# Nanobody mutations against a Burkholderiales Single Cache domain-containing protein

Target, a Single Cache domain-containing protein from Burkholderiales: MKHWMKLGAIVALSLASTALRAETPDEAKALLDRALAEIKASGLDKAVKDFNAGGNWKKGGLYVVAVQLDGTMLAHSANDKLPGKNMLEAKDAGGKNFVKDAISLVKTSGGGQIDMRWGNPVTKQIADATMFVRRVPGQDVYLGSVVFK

Starting nanobody, numbered sequentially along the chain: EVQLVESGGGLVQPGGSLRLSCAASGFTVSDYTMAWFRQAPGKEREGVSGIISSGGRTYYADSVKGRFTISSDNAKNTVYLQMNSLRPEDTAVYYCARDEFPVDDPQHFGIFLYWGKGTLVTVSS

The predicted pose of the binder on its target:
């Protein structure tokens, strides 16, 4: 019957998903690659709307953000309250101005990673995390995605 | 309007104690992660301690663990930082901060954009 086949498929997906490891750096980087491709294919404005709609731009604890180099958040795929806010002076729990650091990094090197003290929404604790950032070619915008260590 | 007013700073000798207070208005402290940050002369503002829910989970910078205690009094809408065994390196302006988002936000907490004016703590012989 359809029920046990669905359970079997769920169990098989759950067993494949027992690689249920926390989101990895490679998954965050892959999400950023896909986001860059969306911007290249559809333009920044369309891509920002797509990111803000969520959908396949968030998965588990992964999400993508797009931030102007003046600190204005254009998109957040997991939180609809952040777009439009200027985040330049925002600090993580350790005191890092993670947006200023991201802007500096993408201006200097085109991208990289930033270690943060970040709120884990699952454990409800402040934990060590890494934000991977990439400059959008030809734009004053960076993309970012966060994973916990 | 959101307001955070710190008090309790002052001059104290090494080994002494101070209790800082952060009186909050415009929101309920138990709905947010509340934190203390400090900024020493010539240094970046750094996180000291936070309380993620009323009477719940807390965190501390390694440099203050065992010496500082964060707490809240929800009836007074006030957060405290008890600072014991003070050292000269604890000299700083101490800032109360609130998370941008309530603790029940499913995606984010621990993003600090709301600050008080700070209260100066000087630890000196």
């Amino acid at each position: 019957m359809k029920h046990w086949m669905k359970l079997g498929a769920i169990v098989a997906l759950s067993l494949a998903s027992t690689a249920l490891r926390a989101e990895t750096p490679d998954e965050a980087k892959a999400l950023l690659d896909r986001a860059l491709a969306e911007i290249k294919a559809s333009g920044l404005d369309k891509a920002v709307k797509d990111f803000n709609a969520g959908g396949n731009w968030k998965k588990g604890g992964l999400y993508v953000v797009a931030v102007q180099l003046d600190g204005t958040m254009l998109a957040h795929s997991a939180n609809d309250k952040l777009p439009g806010k200027n985040m330049l002076e925002a600090k993580d729990a350790g005191g890092k101005n993670f947006v200023k650091d991201a802007i500096s990094l993408v201006k200097t090197s085109g991208g990289g990673q930033i270690d943060m003290r970040w709120g884990n929404p699952v454990t409800k604790q402040i934990a060590d995390a890494t934000m991977f950032v990439r400059r959008v070619p030809g734009q004053d915008v960076y993309l970012g995605s966060v994973v916990f260590k | 309007e959101v307001q955070l007013v710190e008090s309790g700073g002052g001059l104290v000798q090494p080994g002494g104690s101070l209790r800082l207070s952060c009186a909050a208005s415009g929101f309920t402290v138990s709905d947010y992660t509340m934190a203390w940050f400090r900024q020493a002369p010539g240094k970046e503002r750094e996180g000291v301690s936070g309380i993620i829910s009323s009477g719940g989970r807390t965190y501390y910078a390694d440099s203050v663990k065992g010496r500082f205690t964060i707490s809240s009094d929800n009836a007074k809408n006030t957060v405290y930082l008890q600072m014991n065994s003070l050292r000269p390196e604890d000299t700083a302006v101490y800032y109360c901060a609130r998370d941008e988002f309530p603790v029940d936000d499913p995606q984010h907490f621990g993003i600090f954009l709301y600050w008080g004016k700070g209260t100066l703590v000087t630890v000196s012989s």

All complex structures and effects on binding described here were computed rather than measured.

## Step 1: p.Phe101Tyr/p.Phe112Trp

When p.Phe101Tyr/p.Phe112Trp was introduced into CDR3 of the starting baseline, predicted binding was greatly weakened. Binder Phe101 had packed against target Asn79, Lys81 and Leu82; tyrosine kept only Asn79. Binder Phe112 had made a backbone hydrogen bond with target Lys91 and rested on Asp92 and Ala93, whereas tryptophan only grazed Lys91. The nanobody shifted, suggesting that the larger rings fitted poorly.

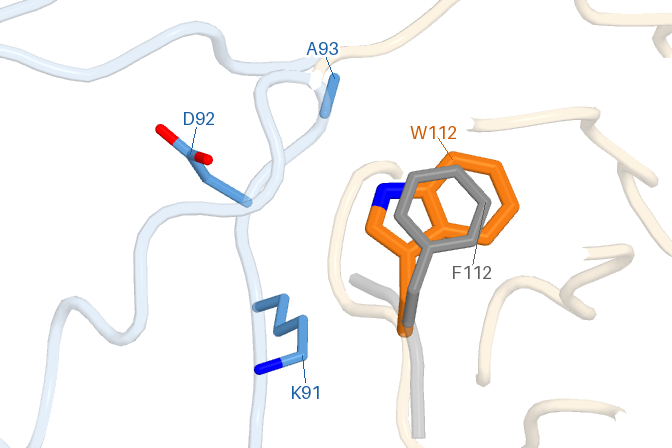
Close-up of p.Phe112Trp near target Lys91, Asp92 and Ala93, with the old side chain gray, the new one orange and target residues blue. Here and below, any dashes link polar atoms that lie close in one sampled model; a bond that most other predictions lack is treated as absent in the text.

## Step 2: p.Tyr59Leu/p.Phe109Asn

The mutations p.Tyr59Leu/p.Phe109Asn strongly disfavored predicted binding, leaving no reliable docking arrangement. Binder Tyr59, in CDR2, had covered target Ala93 and Ile126, while Phe109, in CDR3, lay across target Gly119, Asn120 and Lys124 to Ile126. Smaller side chains probably could not replace these broad aromatic surfaces.

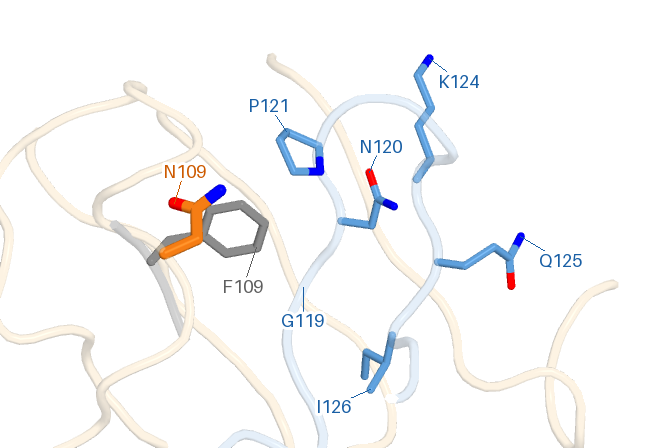
Close-up of p.Phe109Asn near target Gly119, Asn120 and Lys124 to Ile126.

## Step 3: p.Pro106Val/p.Ile111Glu/p.Phe112Tyr

In the p.Pro106Val/p.Ile111Glu/p.Phe112Tyr variant, predicted recognition was far poorer, and the complex could not be modelled with confidence. Binder Pro106 had only brushed target Pro121, but Ile111 had leaned on target Trp118. Burying a charge there was a plausible cause, although the change at Phe112 could also have contributed.

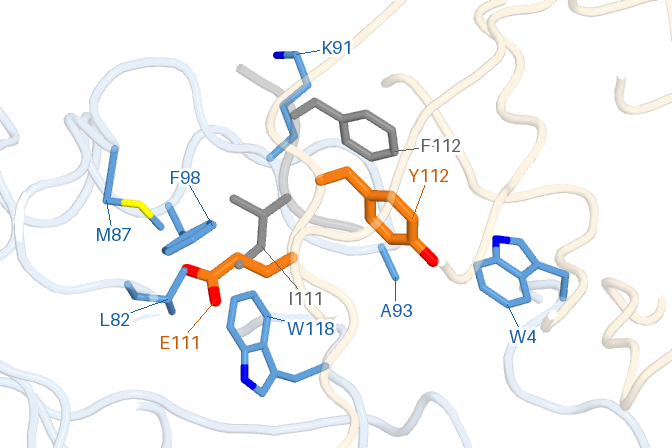
Close-up of p.Ile111Glu/p.Phe112Tyr near target Lys91, Ala93, Phe98 and Trp118.

## Step 4: p.Phe109Tyr/p.Phe112Leu

The p.Phe109Tyr/p.Phe112Leu variant showed sharply reduced predicted binding and no dependable placement. Both binder phenylalanines had been closely engaged, so the added hydroxyl may have lacked room, or leucine may have covered target Asp92 and Ala93 too poorly.

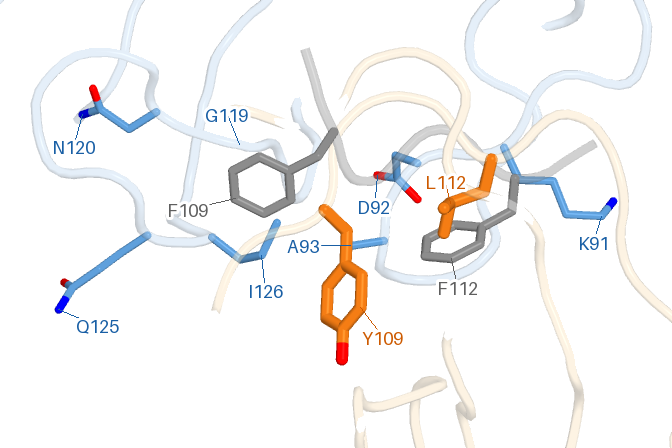
Close-up of p.Phe109Tyr/p.Phe112Leu near target Lys91 to Ala93, Gly119 and Ile126.

## Step 5: p.Thr33Leu/p.Asp105Glu/p.Pro106Asp

With p.Thr33Leu/p.Asp105Glu/p.Pro106Asp, the binder was predicted to be tighter, and it became the baseline. In CDR1, Thr33 had made no consistent contact, whereas leucine reached target Ile126, a likely hydrophobic gain. In CDR3, Glu105 preserved the salt bridge to target Lys81, Asp106 skimmed target Asn79, and Gln107 left target Ala78. No mutation could be credited individually.

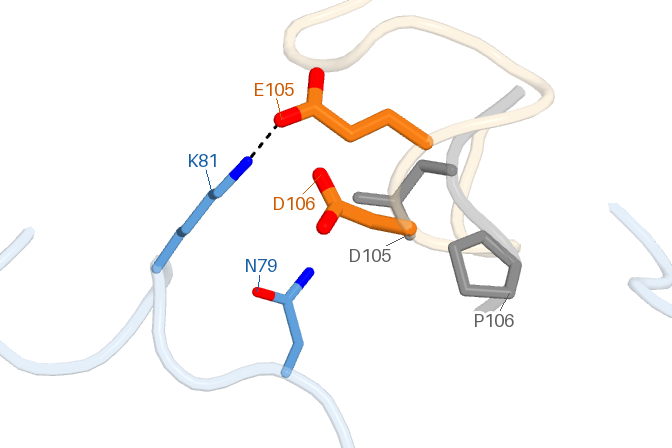
Close-up of p.Asp105Glu/p.Pro106Asp near target Asn79 and Lys81.

## Step 6: p.Phe101Gly/p.Glu105Asp/p.Asp106Thr

When p.Phe101Gly/p.Glu105Asp/p.Asp106Thr was introduced, predicted binding was essentially unchanged, and the baseline was kept. The binder lost its Phe101 packing on target Lys81 and Leu82, along with the Lys81 salt bridge. However, its Thr106 backbone hydrogen-bonded to target Lys124, and its Ile111 reached target Phe98. These gains may have offset the losses, and the ring at 101 appeared dispensable.

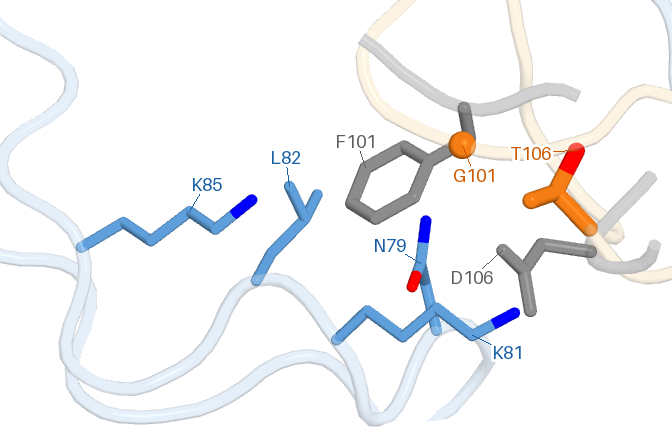
Close-up of p.Phe101Gly/p.Asp106Thr near target Asn79, Lys81, Leu82 and Lys85.

## Step 7: p.Phe101Ile/p.His108Asp

The CDR3 mutations p.Phe101Ile/p.His108Asp favored predicted binding and were carried forward into the baseline. Binder His108 had packed against target Tyr63, His76 and Ala78; aspartate instead hydrogen-bonded to target Tyr63 and Trp118. A carboxylate can accept bonds from both the phenol hydroxyl and the indole NH, which probably suited this site. Binder Ile101 kept target Leu82 but released Lys81, and Ile111 gained target Leu82 and Phe98. Either mutation could have driven the improvement.

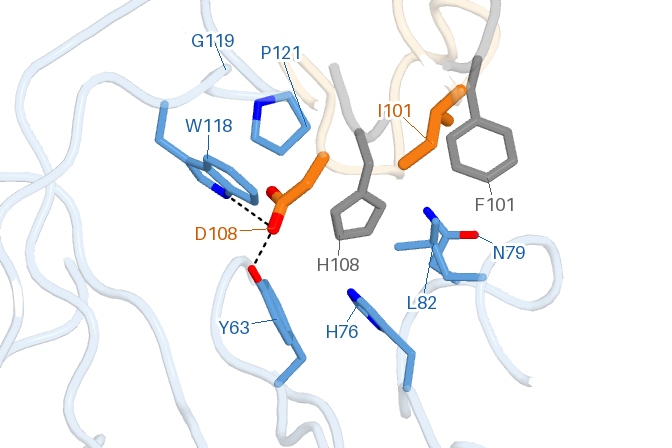
Close-up of p.His108Asp/p.Phe101Ile near target Tyr63, His76, Leu82 and Trp118.

## Step 8: p.Tyr59Trp/p.Glu100Asp/p.Phe112Tyr

In the p.Tyr59Trp/p.Glu100Asp/p.Phe112Tyr variant, predicted recognition was much poorer. Yet binder Trp59 and Tyr112 kept their predecessors' contacts, and Asp100, in CDR3, retained the salt bridge to target Lys85. Binder Ile111 and Leu113 slipped from target Leu82 and Glu89, respectively, but the contacts hardly explained so large a decline.

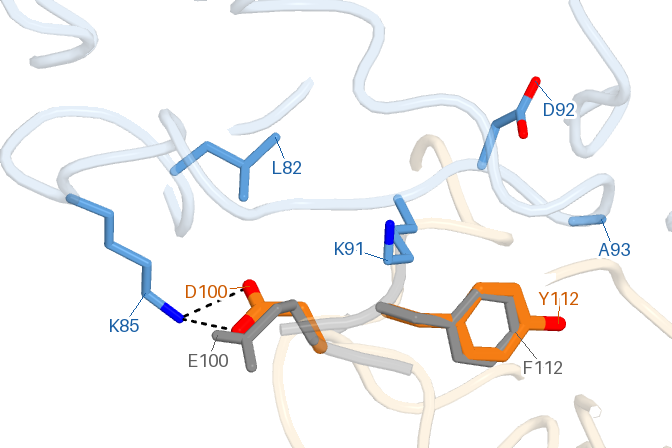
Close-up of p.Phe112Tyr/p.Glu100Asp near target Lys85 and Lys91 to Ala93.

## Step 9: p.Leu33Ala/p.Glu105Asp/p.Asp106Asn

The p.Leu33Ala/p.Glu105Asp/p.Asp106Asn variant showed greatly reduced predicted binding. Binder Ala33 no longer reached target Ile126. Asp105 restored the salt bridge to target Lys81, which the baseline's Glu105 had by then lost, and binder residue 106 remained peripheral. The hydrophobic contact thus seemed more valuable than that ion pair.

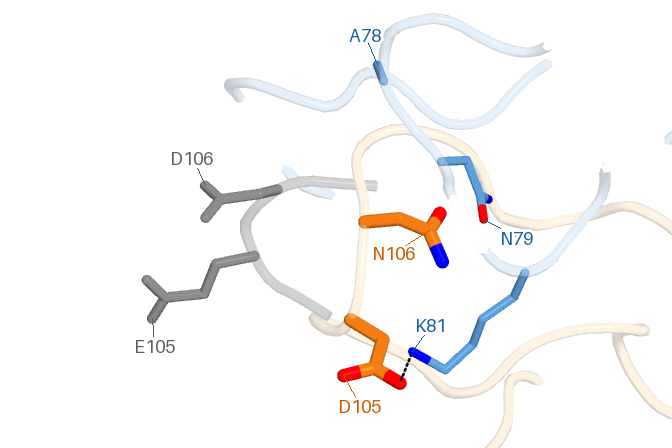
Close-up of p.Glu105Asp/p.Asp106Asn near target Ala78, Asn79 and Lys81, with the old binder laid onto the new pose.

## Step 10: p.Glu100Asp/p.Ile101Leu/p.Phe109Ala

With p.Glu100Asp/p.Ile101Leu/p.Phe109Ala, the binder was predicted to be far looser than the baseline. Its Asp100 still paired with target Lys85, and Leu101 traded target Leu82 for Lys81. Ala109 kept the backbone hydrogen bond with target Gly119 but gave up all the ring's packing, the likeliest source of the loss.

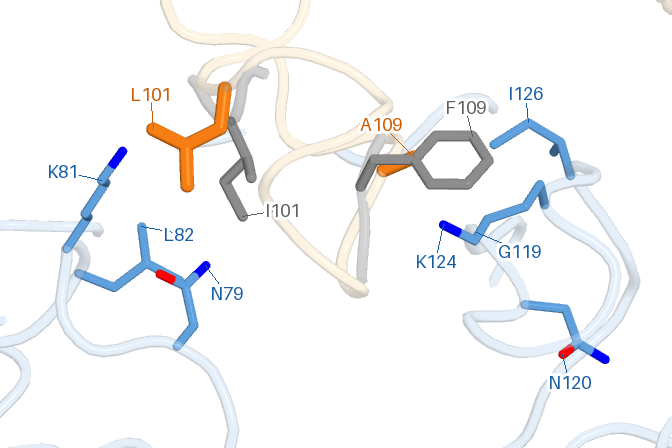
Close-up of p.Phe109Ala/p.Ile101Leu near target Lys81, Leu82, Gly119 and Ile126.

## Step 11: p.Tyr59Asp/p.Asp106Trp/p.Phe112Leu

When p.Tyr59Asp/p.Asp106Trp/p.Phe112Leu was introduced, predicted binding was severely weakened and no credible arrangement emerged. Binder Asp106 had been marginal, but Tyr59 and Phe112 had both rested on target Ala93. Losing both rings, and placing a charge beside that methyl group, probably undermined the fit.

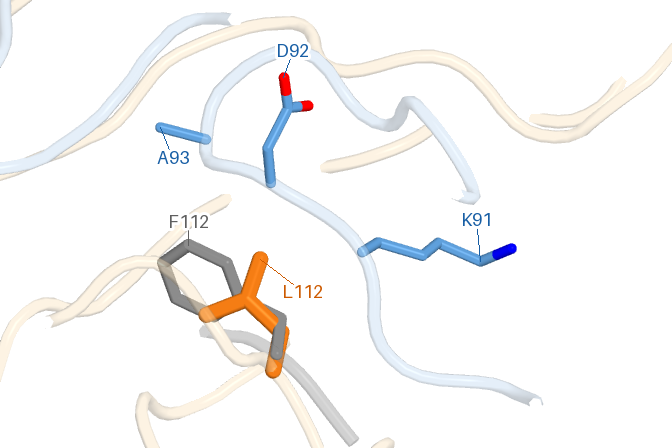
Close-up of p.Phe112Leu near target Lys91, Asp92 and Ala93.

## Step 12: p.Leu33Phe/p.Pro102Met/p.Leu113Phe

The mutations p.Leu33Phe/p.Pro102Met/p.Leu113Phe strongly disfavored predicted binding. Binder Phe33 still met target Ile126, and Met102 lost proline's faint contact with target Lys81. At CDR3 position 113, phenylalanine kept target Ala90 but exchanged Glu89 for Met87, while binder Ile111 lost target Leu82 and Met87. The ring may have displaced Ile111, or the loop may have needed proline's rigidity.

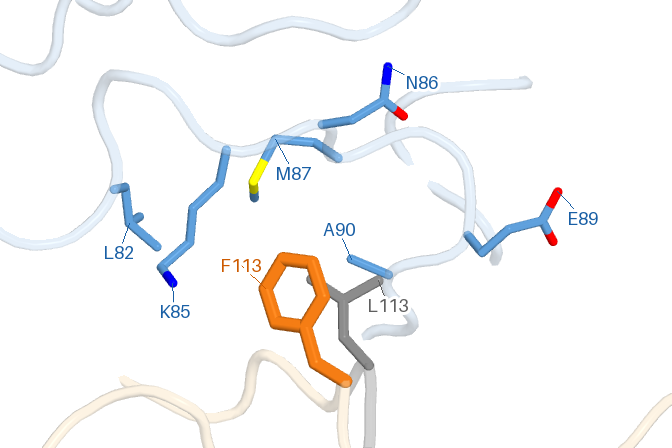
Close-up of p.Leu113Phe near target Leu82, Met87, Glu89 and Ala90.

## Step 13: p.Leu33Ile/p.Tyr59Leu/p.Gly110Asp

In the p.Leu33Ile/p.Tyr59Leu/p.Gly110Asp variant, predicted recognition was far poorer, with no trustworthy model of the complex. Binder Gly110, in CDR3, had sat close to target Lys91 to Ala93, Trp118 and Ile126, probably leaving little room for aspartate. The other mutations altered binder side chains that had covered target Ile126.

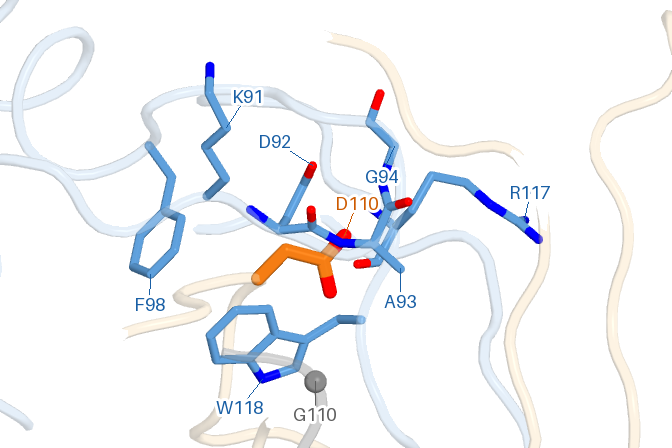
Close-up of p.Gly110Asp near target Lys91 to Ala93 and Trp118, with the variant laid onto the earlier design's pose.

## Step 14: p.Asp104Asn/p.Asp108Glu

The p.Asp104Asn/p.Asp108Glu variant showed essentially unchanged predicted binding and was not adopted. Binder Glu108 retained the hydrogen bonds to target Tyr63 and Trp118, suggesting that the carboxylate mattered more than side-chain length. At CDR3 position 104, the backbone hydrogen bond to target Lys124 disappeared without evident cost.

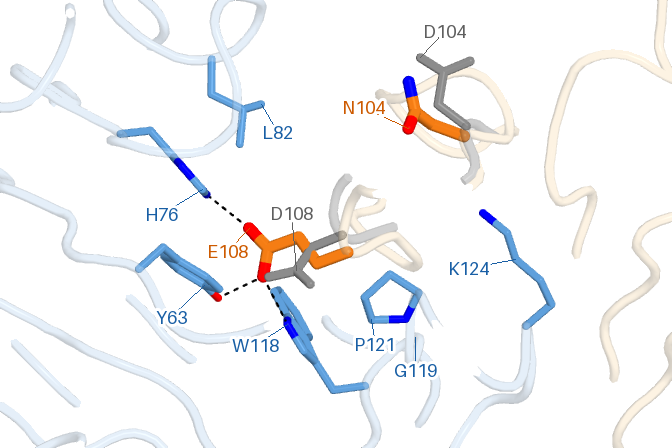
Close-up of p.Asp108Glu/p.Asp104Asn near target Tyr63, Trp118 and Lys124.

## Step 15: p.Arg57Leu/p.Tyr59Ile/p.Glu100Gln

With p.Arg57Leu/p.Tyr59Ile/p.Glu100Gln, the binder was predicted to be much looser. In CDR2, Leu57 largely lost arginine's contact with target Lys124, and Ile59 held target Ile126 but not Ala93. Neutral Gln100 gave up the salt bridge to target Lys85 and lay against Leu82. Binder Leu33 left target Ile126, and framework Phe37 and Gly47 detached from target Ala93 and Gly94, suggesting widespread loosening.

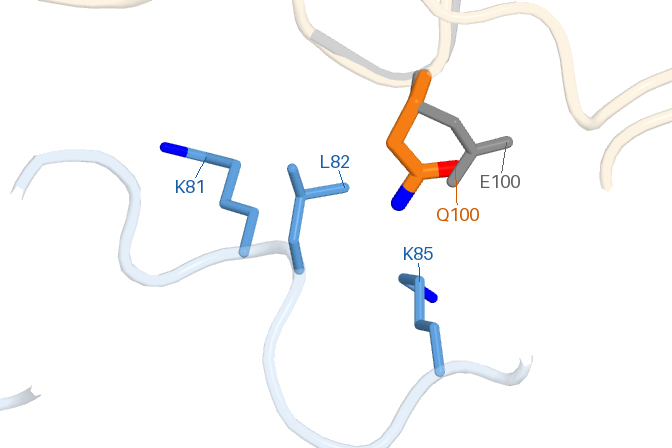
Close-up of p.Glu100Gln near target Lys81, Leu82 and Lys85, with the old binder laid onto the new pose.

## Step 16: p.Tyr59Ser/p.Gly110Thr/p.Leu113Pro

When p.Tyr59Ser/p.Gly110Thr/p.Leu113Pro was introduced, predicted binding was greatly weakened, and the nanobody could not be placed reliably. Serine removed the ring covering target Ala93 and Ile126, and threonine probably crowded the glycine's narrow site. Proline, replacing a leucine that had rested on target Glu89 and Ala90, may also have distorted CDR3.

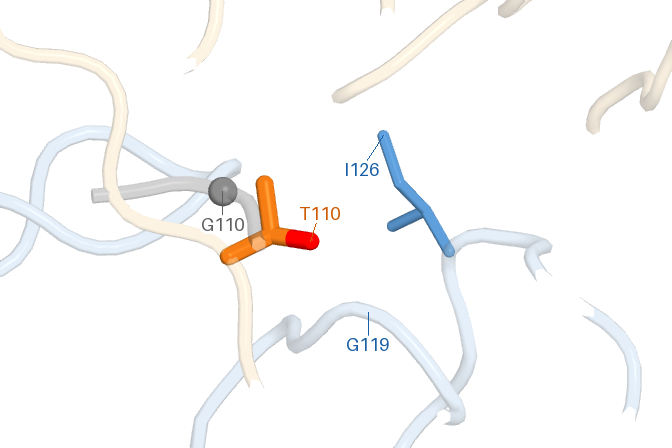
Close-up of p.Gly110Thr near target Gly119 and Ile126.

## Step 17: p.Leu33Ala/p.Asp104Leu/p.Gln107Gly

The mutations p.Leu33Ala/p.Asp104Leu/p.Gln107Gly strongly disfavored predicted binding. Binder Ala33 again lost target Ile126, Leu104 exchanged the backbone bond to target Lys124 for contact with the N-terminal Met1, and Gly107 gave up glutamine's packing on target Asn79. The binding position also moved, which made the cause hard to assign.

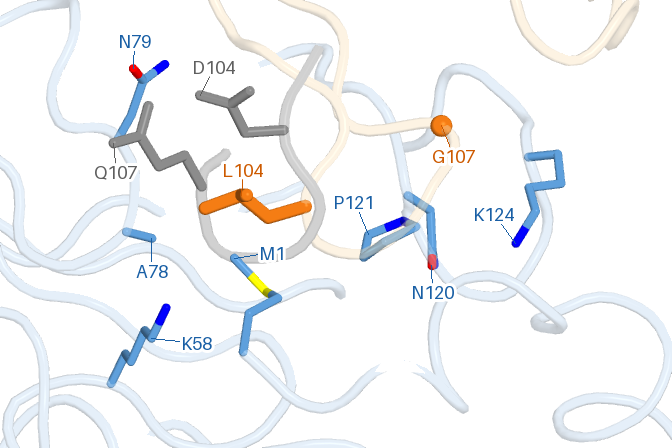
Close-up of p.Gln107Gly/p.Asp104Leu near target Met1, Asn79, Pro121 and Lys124, with the old binder laid onto the new pose.

## Step 18: p.Arg57Trp/p.Glu100Asp/p.Ile111Trp

In the p.Arg57Trp/p.Glu100Asp/p.Ile111Trp variant, predicted recognition was poorer. Binder Trp57 left target Lys124 to hydrogen-bond with Gln125 and pack against it and Ile126. Binder Trp111 added target Ala90 to isoleucine's contacts, Asp100 kept its salt bridge, and Leu113 lost target Glu89. The contacts did not explain the decline; more of them did not mean a better design.

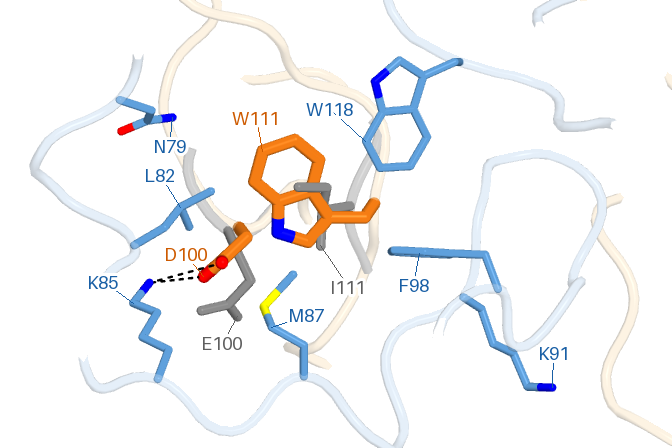
Close-up of p.Ile111Trp/p.Glu100Asp near target Leu82, Lys85, Met87, Phe98 and Trp118.

## The resulting design

The best design came from step 7 and carried p.Thr33Leu/p.Phe101Ile/p.Asp105Glu/p.Pro106Asp/p.His108Asp. It was predicted to bind better than the start, with a confidently modelled interface.

Final nanobody: EVQLVESGGGLVQPGGSLRLSCAASGFTVSDYLMAWFRQAPGKEREGVSGIISSGGRTYYADSVKGRFTISSDNAKNTVYLQMNSLRPEDTAVYYCARDEIPVDEDQDFGIFLYWGKGTLVTVSS

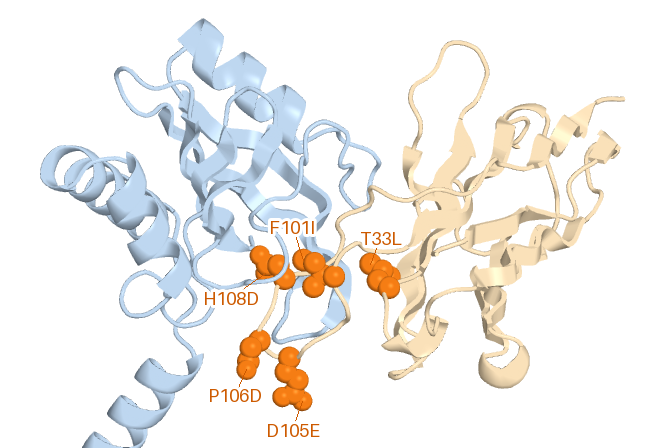
The whole final complex, with the target pale blue, the binder pale orange and side chains that differ from the start as orange spheres.

## What the target wants from a binder

The predictions favored an interface carried by CDR3. Binder Phe109 covered target Gly119, Asn120 and Lys124 to Ile126, while Phe112 lay along target Lys91 to Ala93, each also making a backbone hydrogen bond. Between them, the models favored glycine at 110 and a hydrophobic Ile111 against target Leu82, Met87, Phe98 and Trp118. Binder Leu33 and Tyr59 covered target Ile126, Leu113 met target Ala90, and framework Phe37, Arg45, Gly47 and Trp115 supported the target's Lys91 to Gly95 loop.

For polar contacts, the predictions favored a carboxylate at binder 108, facing target Tyr63 and Trp118, and glutamate at 100, facing target Lys85. Binder positions 101 and 104 to 106 appeared more tolerant.

The predictions argued against replacing binder Tyr59, Phe109 or Phe112, even with other aromatics, and against shrinking Leu33, adding a side chain at 110 or placing a charge at 111. Because mutations always came in groups, these preferences remained inferences.